The target is the putative pre-16S rRNA nuclease from Brucella melitensis biotype 2.

Target sequence: MATAEIEEIPALLKPGQTVAGLDLGTKTIGLAVSDLGLSFAHPRPVIKRVKFTIDAQVLLKALETDKVGVIVIGLPMNMDGTAGPRVQATRAFVRTMQPLTDLPFVFWDERLSTVAAERALIGMDVSRGKRADRIDSAAAAFILQGALDRLHMMRRNDYDAG

Starting nanobody (VHH) sequence: DVQLVESGGGLVQAGGSLRLSCAASGFTFSDSNMYWGRQAPGKGREWVSDIGAKTGSTYYASSVKGRFTISRDNAKNTLYLQMNNLKPEDTALYYCVKEWLTDDYEPFEVWGQGTQVTVSS

A model of the two together, with the target as the first chain:
Amino acid sequence: MATAEIEEIPALLKPGQTVAGLDLGTKTIGLAVSDLGLSFAHPRPVIKRVKFTIDAQVLLKALETDKVGVIVIGLPMNMDGTAGPRVQATRAFVRTMQPLTDLPFVFWDERLSTVAAERALIGMDVSRGKRADRIDSAAAAFILQGALDRLHMMRRNDYDAG
Amino acid sequence: DVQLVESGGGLVQAGGSLRLSCAASGFTFSDSNMYWGRQAPGKGREWVSDIGAKTGSTYYASSVKGRFTISRDNAKNTLYLQMNNLKPEDTALYYCVKEWLTDDYEPFEVWGQGTQVTVSS
Repeated sequence: MATAEIEEIPALLKPGQTVAGLDLGTKTIGLAVSDLGLSFAHPRPVIKRVKFTIDAQVLLKALETDKVGVIVIGLPMNMDGTAGPRVQATRAFVRTMQPLTDLPFVFWDERLSTVAAERALIGMDVSRGKRADRIDSAAAAFILQGALDRLHMMRRNDYDAG
Repeated sequence: DVQLVESGGGLVQAGGSLRLSCAASGFTFSDSNMYWGRQAPGKGREWVSDIGAKTGSTYYASSVKGRFTISRDNAKNTLYLQMNNLKPEDTALYYCVKEWLTDDYEPFEVWGQGTQVTVSS
């Protein structure tokens, strides 16, 4: 289980490290990575799921390449607040990844961005656009951007409140 | 067969402490990530804390962070939860859990029978 809270992310990062966003799909693992300023999420190519053992090493190598220091992963909660089978699979994925890496995980509740997420998903017809090599991790980028926006708002609120 | 047997629950006043234990058998405990879950009356199951096998990294739900401490003794195949400054909202059936993902991404969980913790105000 990832146990770091979103507000802990700045303290968990070392100089030069980025934040990753993950989207655990049924066929793919979506990946996005932040800039050093923690302002913008940039999608990376999806990792096609084959076997967990293989896919974990591909993922860890990609995270090392981008100097990731914290992983944000989406929790696909049902809209009524209950946890479905995808949430259970996501938690099991994180627990199985934890012995393979020292990187902390942060869960992101995907419901926090419902309208924007729905528009992004509706507007995404890239596979129908006939370019398979253009399949990007748009959902992972959305998850990460939501977390980065939350971090930005918390820092502004602390500064403005003081 | 995987077996998880919790103990150490009981009735305690608010502000008190308890230490839960989980005796594990039927698998290589030292290679396994372990966690504590709980279920309060009329509520769903809630993750409480986990501990990694390789690094020993510990993680806590925000509701218990700073009050609870998870630990393991690999020589005794035992998982522990030290609970300090207990609150009435900590009242629940506490479970030791082994969870993993297969190579085909199938999640498995094994839960113990649980040990009851009741915190009176």

All structures and binding effects here were computed rather than measured, so they may not hold in the lab.

## Round 1: Glu99Gln + Phe108His

Glu99Gln + Phe108His, both in the binder's CDR3 (numbered sequentially, not by an antibody scheme), left predicted binding about the same. Glu99 had rested against target Ala92 and formed a salt bridge with target Arg95. Glutamine, similar in shape but uncharged, gave up the bridge and lay against target Arg91 and Ala92. Position 108 made no lasting contact as either residue. Other contacts came and went, possibly cancelling out, and the starting design remained the current lead.

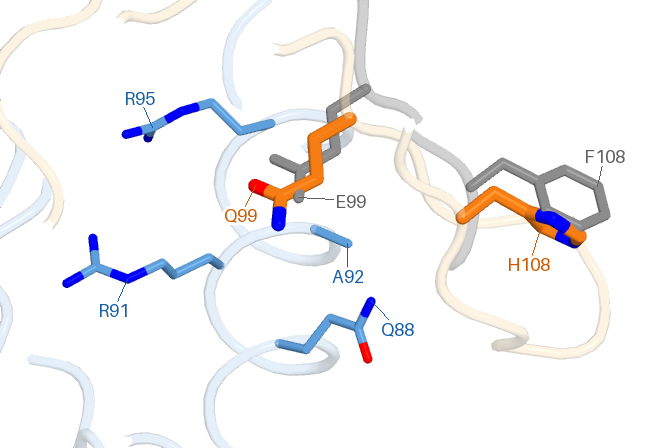
Glu99Gln + Phe108His, with old side chains in gray, new ones in orange, and target Gln88, Arg91, Ala92 and Arg95 in blue. Only one of the repeated predictions is pictured each time, with dashes for its possible hydrogen bonds; the text follows the consensus of the predictions, so the two can differ.

## Round 2: Glu99Asp

With Glu99Asp, the modelled interaction was essentially unchanged. Aspartate carries the same charge on a side chain one carbon shorter. It kept the salt bridge to target Arg95 and leaned on that residue instead of target Ala92. The shorter reach seemed tolerable but offered no advantage, so it was not kept.

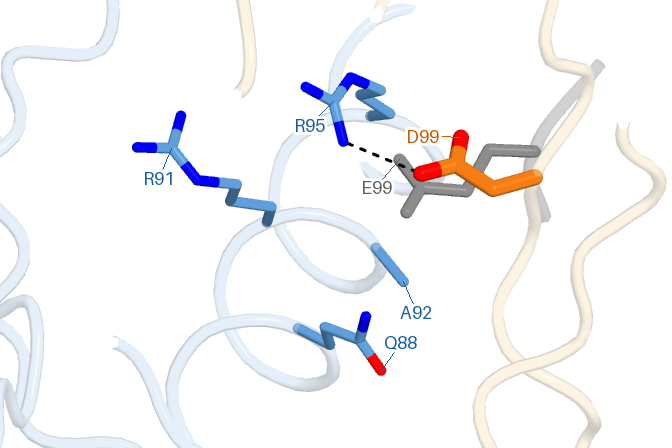
Glu99Asp beside target Gln88, Arg91, Ala92 and Arg95.

## Round 3: Thr55Asp + Glu99Phe

Thr55Asp + Glu99Phe was predicted to weaken binding. In CDR2, Thr55 had no consistent partner, and aspartate only grazed target Met1 and Ala2. Phe99 lay against target Arg91 and Arg95 but could not form the salt bridge, while binder Tyr105 lost touch with target Leu24. Since removing the charge at 99 had been tolerated in round 1, the ring's bulk or the new charge at 55 seemed likelier causes. Both mutations were dropped.

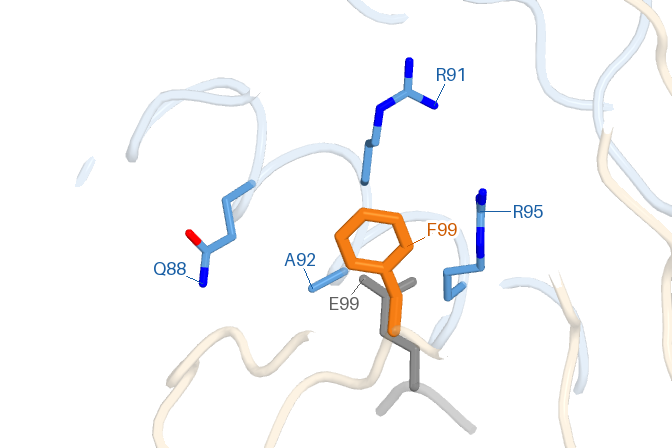
Glu99Phe with target Gln88, Arg91, Ala92 and Arg95.

## Round 4: Ala53Gly + Phe108His

Ala53Gly + Phe108His made no appreciable difference to predicted binding. Neither position, in CDR2 and CDR3 respectively, held a stable contact before or after. Nearby, binder Asn33 switched its hydrogen bond from the backbone of target Arg95 to target Gln98, and binder Lys54 left target Pro99. Glycine may have loosened the loop, but with no net benefit, the current lead stayed.

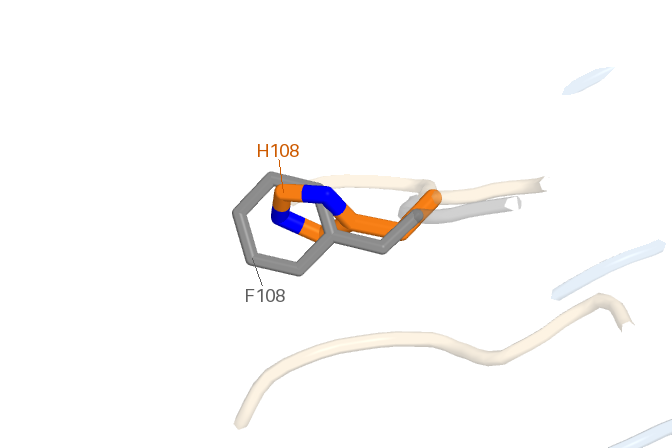
Phe108His, with no target residue near enough to be drawn.

## Round 5: Asn33Thr + Trp100Tyr

The modelled interaction got weaker with Asn33Thr + Trp100Tyr. Asn33 in CDR1 had hydrogen-bonded to the backbone of target Arg95, whereas the shorter, branched threonine only brushed target Arg95 and Gln98. At CDR3 position 100, either ring just skimmed target Ala92 and Thr96.

New contacts from binder Tyr35 and Trp47 to target Arg91 and Arg95, respectively, did not make up the difference. Threonine may have lacked the reach, or tryptophan may have supported the loop's shape. The pair was discarded.

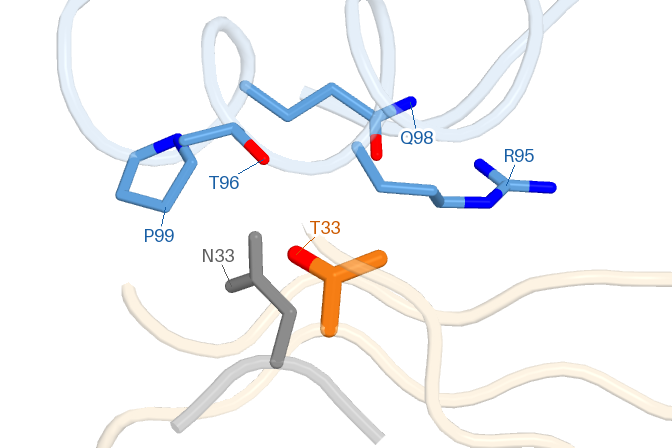
Asn33Thr near target Arg95, Thr96, Gln98 and Pro99.

## Round 6: Tyr105Trp

Tyr105Trp, on its own, was predicted to weaken binding. This CDR3 tyrosine had nestled among target Leu24, Arg49, Phe52 and Phe93 while hydrogen-bonding to target Asp55, a natural setting for an aromatic ring with a polar tip. Tryptophan kept those contacts, reached target Ile29 and Lys51, and added a backbone hydrogen bond with target Arg49.

Elsewhere, however, binder Leu101 lost target Phe93, and binder Asn33 and Tyr35 lost their hold on target Arg95. The larger ring may have gained its own contacts at its neighbours' expense. Tyrosine was retained.

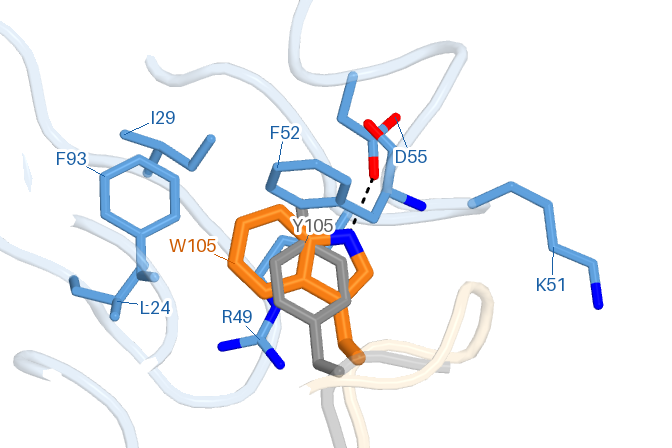
Tyr105Trp among target residues including Leu24, Arg49, Phe52, Asp55 and Phe93.

## Round 7: Pro107Val + Phe108His

Pro107Val + Phe108His was predicted to strengthen binding slightly, and this design became the current lead. Pro107 in CDR3 had touched target Ala89, and valine covered both Ala89 and Ala92. Alanines leave a shallow, nonpolar face on a helix, which suits a compact hydrophobic side chain. Binder Tyr59 also picked up target Phe107.

His108 still had no steady partner and had appeared in two neutral rounds. That made valine the more plausible contributor, though it was never tested alone.

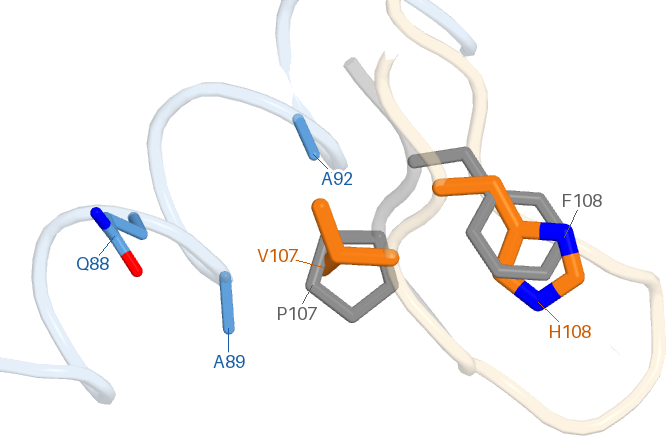
Pro107Val + Phe108His with target Gln88, Ala89 and Ala92.

## Round 8: Asp103Thr

Asp103Thr probably made the modelled interaction weaker and was not adopted. Asp103 in CDR3 had sat against target Lys51 and Thr53, hydrogen-bonding to the Thr53 side chain and the backbone of target Phe52 and Thr53. Threonine preserved only the backbone-to-backbone bond with Phe52. A carboxylate can accept hydrogen bonds from several neighbouring donors, an arrangement threonine apparently could not reproduce. The salt bridge from binder Glu99 to target Arg95 also disappeared.

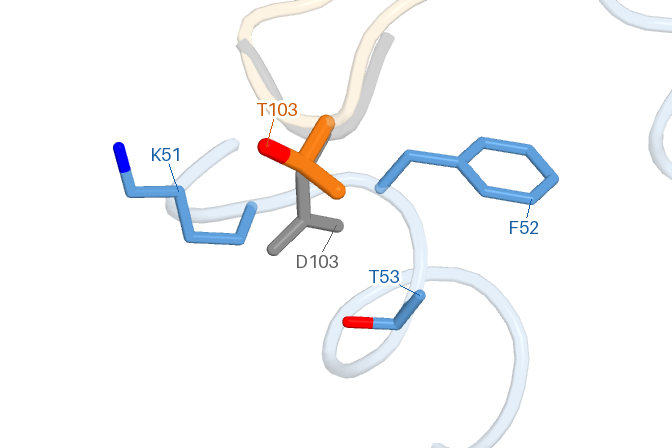
Asp103Thr beside target Lys51, Phe52 and Thr53.

## Round 9: Asn33Thr + Tyr105Asp

Asn33Thr + Tyr105Asp was predicted to weaken binding severely. The binder could no longer be placed reliably, so there were no new contacts to interpret. In the current lead, which stayed, Asn33 touched target Arg95, and Tyr105 filled the site formed by target Arg49, Phe52, Asp55 and Phe93. Aspartate would remove the ring and bring a negative charge near Asp55. That was a plausible cause, although Asn33Thr may have contributed.

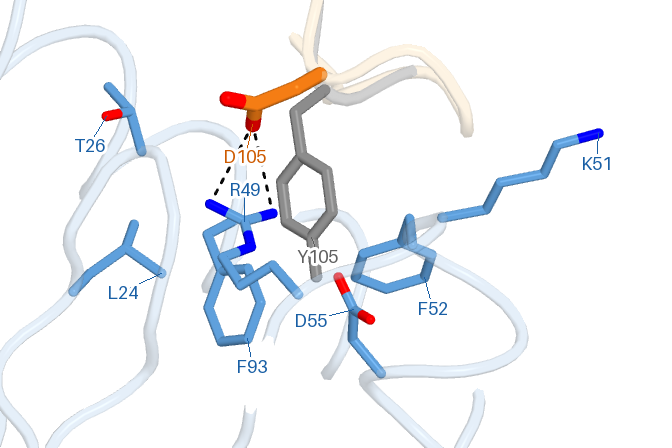
Tyr105Asp with target residues including Arg49, Phe52, Asp55 and Phe93.

## Round 10: Asp103Ala + Tyr105Phe

With Asp103Ala + Tyr105Phe, the modelled interaction became far weaker, again without a trustworthy binding geometry. Alanine could not supply Asp103's side-chain hydrogen bonds to target Phe52 and Thr53, and phenylalanine lacked the hydroxyl for bonding to target Asp55. Keeping a ring at 105 was evidently insufficient when both polar groups went, though their separate costs remained unknown. Neither mutation was kept.

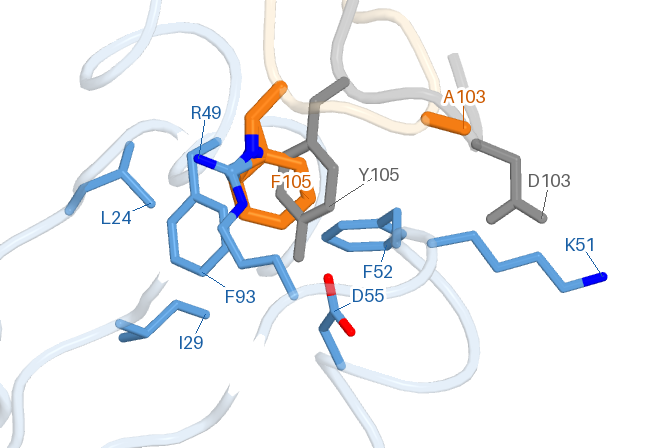
Asp103Ala + Tyr105Phe with target residues including Lys51, Phe52, Asp55 and Phe93.

## Round 11: Glu99Gln

Glu99Gln, this time alone, was predicted to strengthen binding and joined the current lead. It exchanged the salt bridge to target Arg95 for a light touch on target Ala92, so the contacts did not explain the gain. The same mutation had been part of a neutral pair in round 1, when position 107 was still proline. Its value may therefore have depended on the rest of CDR3, but in both settings the bridge appeared dispensable.

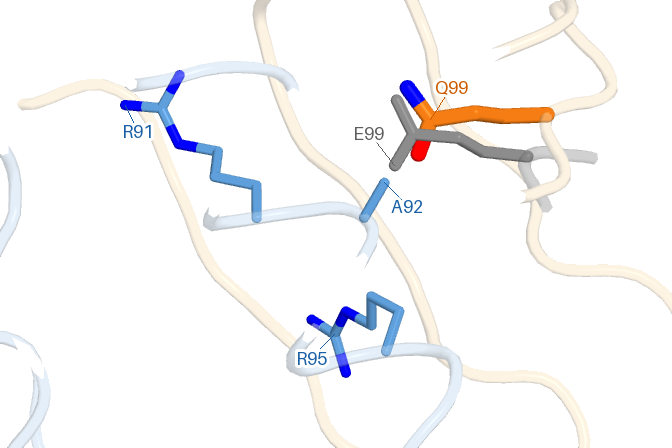
Glu99Gln near target Arg91, Ala92 and Arg95.

## Round 12: Tyr59Asp

The modelled interaction got much stronger with Tyr59Asp, which was carried forward. Tyr59 in CDR2 had rested against target Phe107, while aspartate formed a salt bridge with target Arg91. The target presents Arg91 and Arg95 about one helical turn apart, and binder Asp50 already paired with Arg95. Giving the other arginine an acidic partner was apparently worth much more than the aromatic contact.

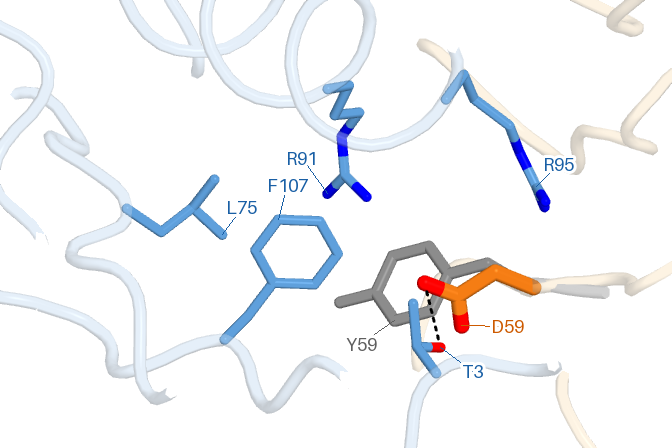
Tyr59Asp with target Thr3, Leu75, Arg91, Arg95 and Phe107.

## Round 13: Ile51Tyr + Thr102Leu

Ile51Tyr + Thr102Leu was predicted to weaken binding a little. Both positions stayed marginal despite their larger side chains, with 51 in CDR2 grazing target Arg95 and 102 in CDR3 grazing target Phe52. Binder Tyr105 gained target Leu24, but binder Asp59 lost its bridge to target Arg91, and binder Asn33 and Leu101 lost target Arg95 and Phe93, respectively. The added bulk may have disturbed better-placed residues, and the current lead stood.

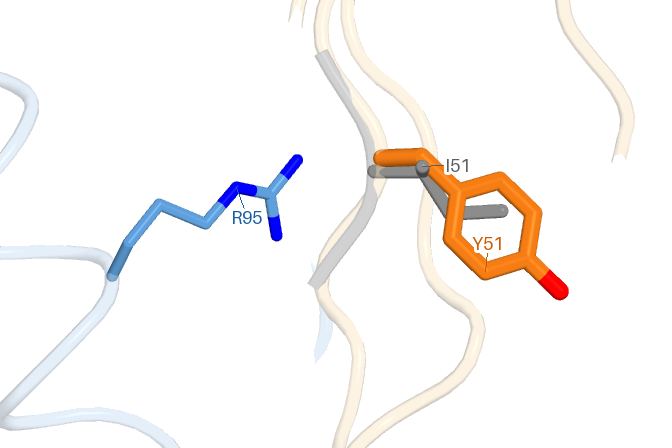
Ile51Tyr beside target Arg95.

## Round 14: Gly52Tyr + Asp104Trp

Gly52Tyr + Asp104Trp weakened the modelled interaction sharply and was set aside. Gly52 in CDR2 had only skirted target Arg95, whereas tyrosine pressed against target Ala2, Thr3, Arg95 and Gln98. Its neighbours rearranged, with binder Ser57 losing its backbone hydrogen bond to target Arg95 and binder Lys54 moving from target Pro99 to Gln98.

In CDR3, Trp104 replaced a salt bridge to target Lys51 with a glancing contact. Crowding at 52, lost charge pairing at 104, or both could have been responsible.

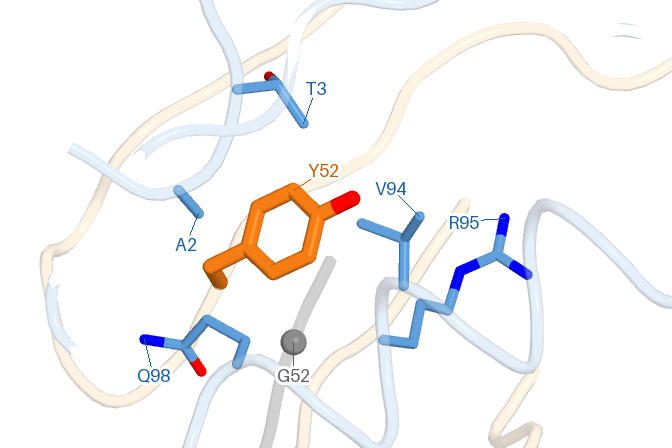
Gly52Tyr with target Ala2, Thr3, Val94, Arg95 and Gln98.

## Round 15: Asp59Tyr + Val107Gln

Asp59Tyr + Val107Gln was predicted to weaken binding greatly, and the binder shifted on the target. The restored tyrosine touched target Leu75 and Arg91 without a salt bridge, while the polar Gln107 kept target Ala92 but lost Ala89. Undoing round 12 probably accounted for much of the loss, leaving glutamine's share uncertain. The pair was not kept.

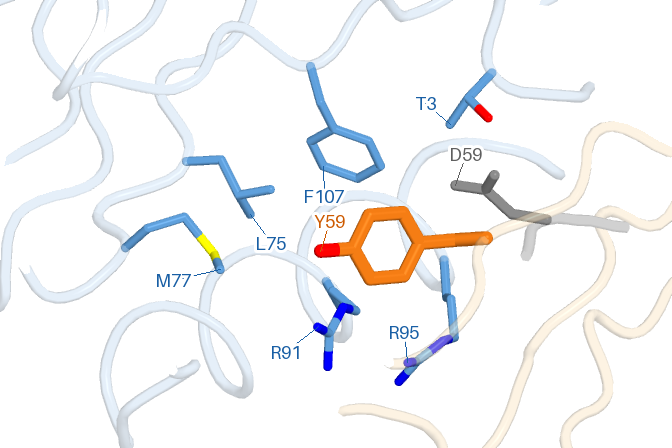
Asp59Tyr with target residues including Leu75, Arg91, Arg95 and Phe107.

## The final design and what the predictions favored

The best design came from round 12 and carried Tyr59Asp + Glu99Gln + Pro107Val + Phe108His. It was predicted to bind far more strongly than the starting nanobody, with a confidently modelled interface.

Final sequence: DVQLVESGGGLVQAGGSLRLSCAASGFTFSDSNMYWGRQAPGKGREWVSDIGAKTGSTDYASSVKGRFTISRDNAKNTLYLQMNNLKPEDTALYYCVKQWLTDDYEVHEVWGQGTQVTVSS

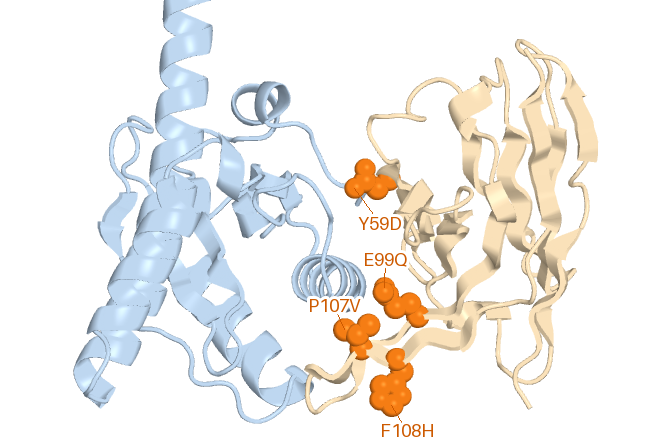
The final complex, with the target in pale blue, the binder in pale orange and the side chains that differ from the start as orange spheres.

The predictions favored acidic partners for the target's basic residues: binder Asp59 for target Arg91, Asp50 for Arg95, and Asp104 for Lys51. Asp59 had the clearest support, from a large predicted gain on its own. Placement mattered, since neutral glutamine was preferred at binder position 99 once Val107 and His108 were present.

In CDR3, they favored Asp103 for hydrogen bonding to target Phe52 and Thr53, and Tyr105 for placing a ring beside target Phe52 and Phe93 and a hydroxyl by target Asp55. Nonpolar contact also came from the compact Val107, over target Ala89 and Ala92, and from Leu101, which was never varied, against target Phe52, Ala92, Phe93 and Thr96.

The predictions argued against enlarging binder Tyr105 to tryptophan or stripping the polar groups from 103 and 105 together. Less directly, because the mutations came in pairs, they disfavored threonine at binder position 33, aspartate at 105, and added bulk at 51, 52, 99, 102 or 104. Matching charge and hydrogen-bond geometry generally served the modelled interaction better than a larger side chain that touched more of the target.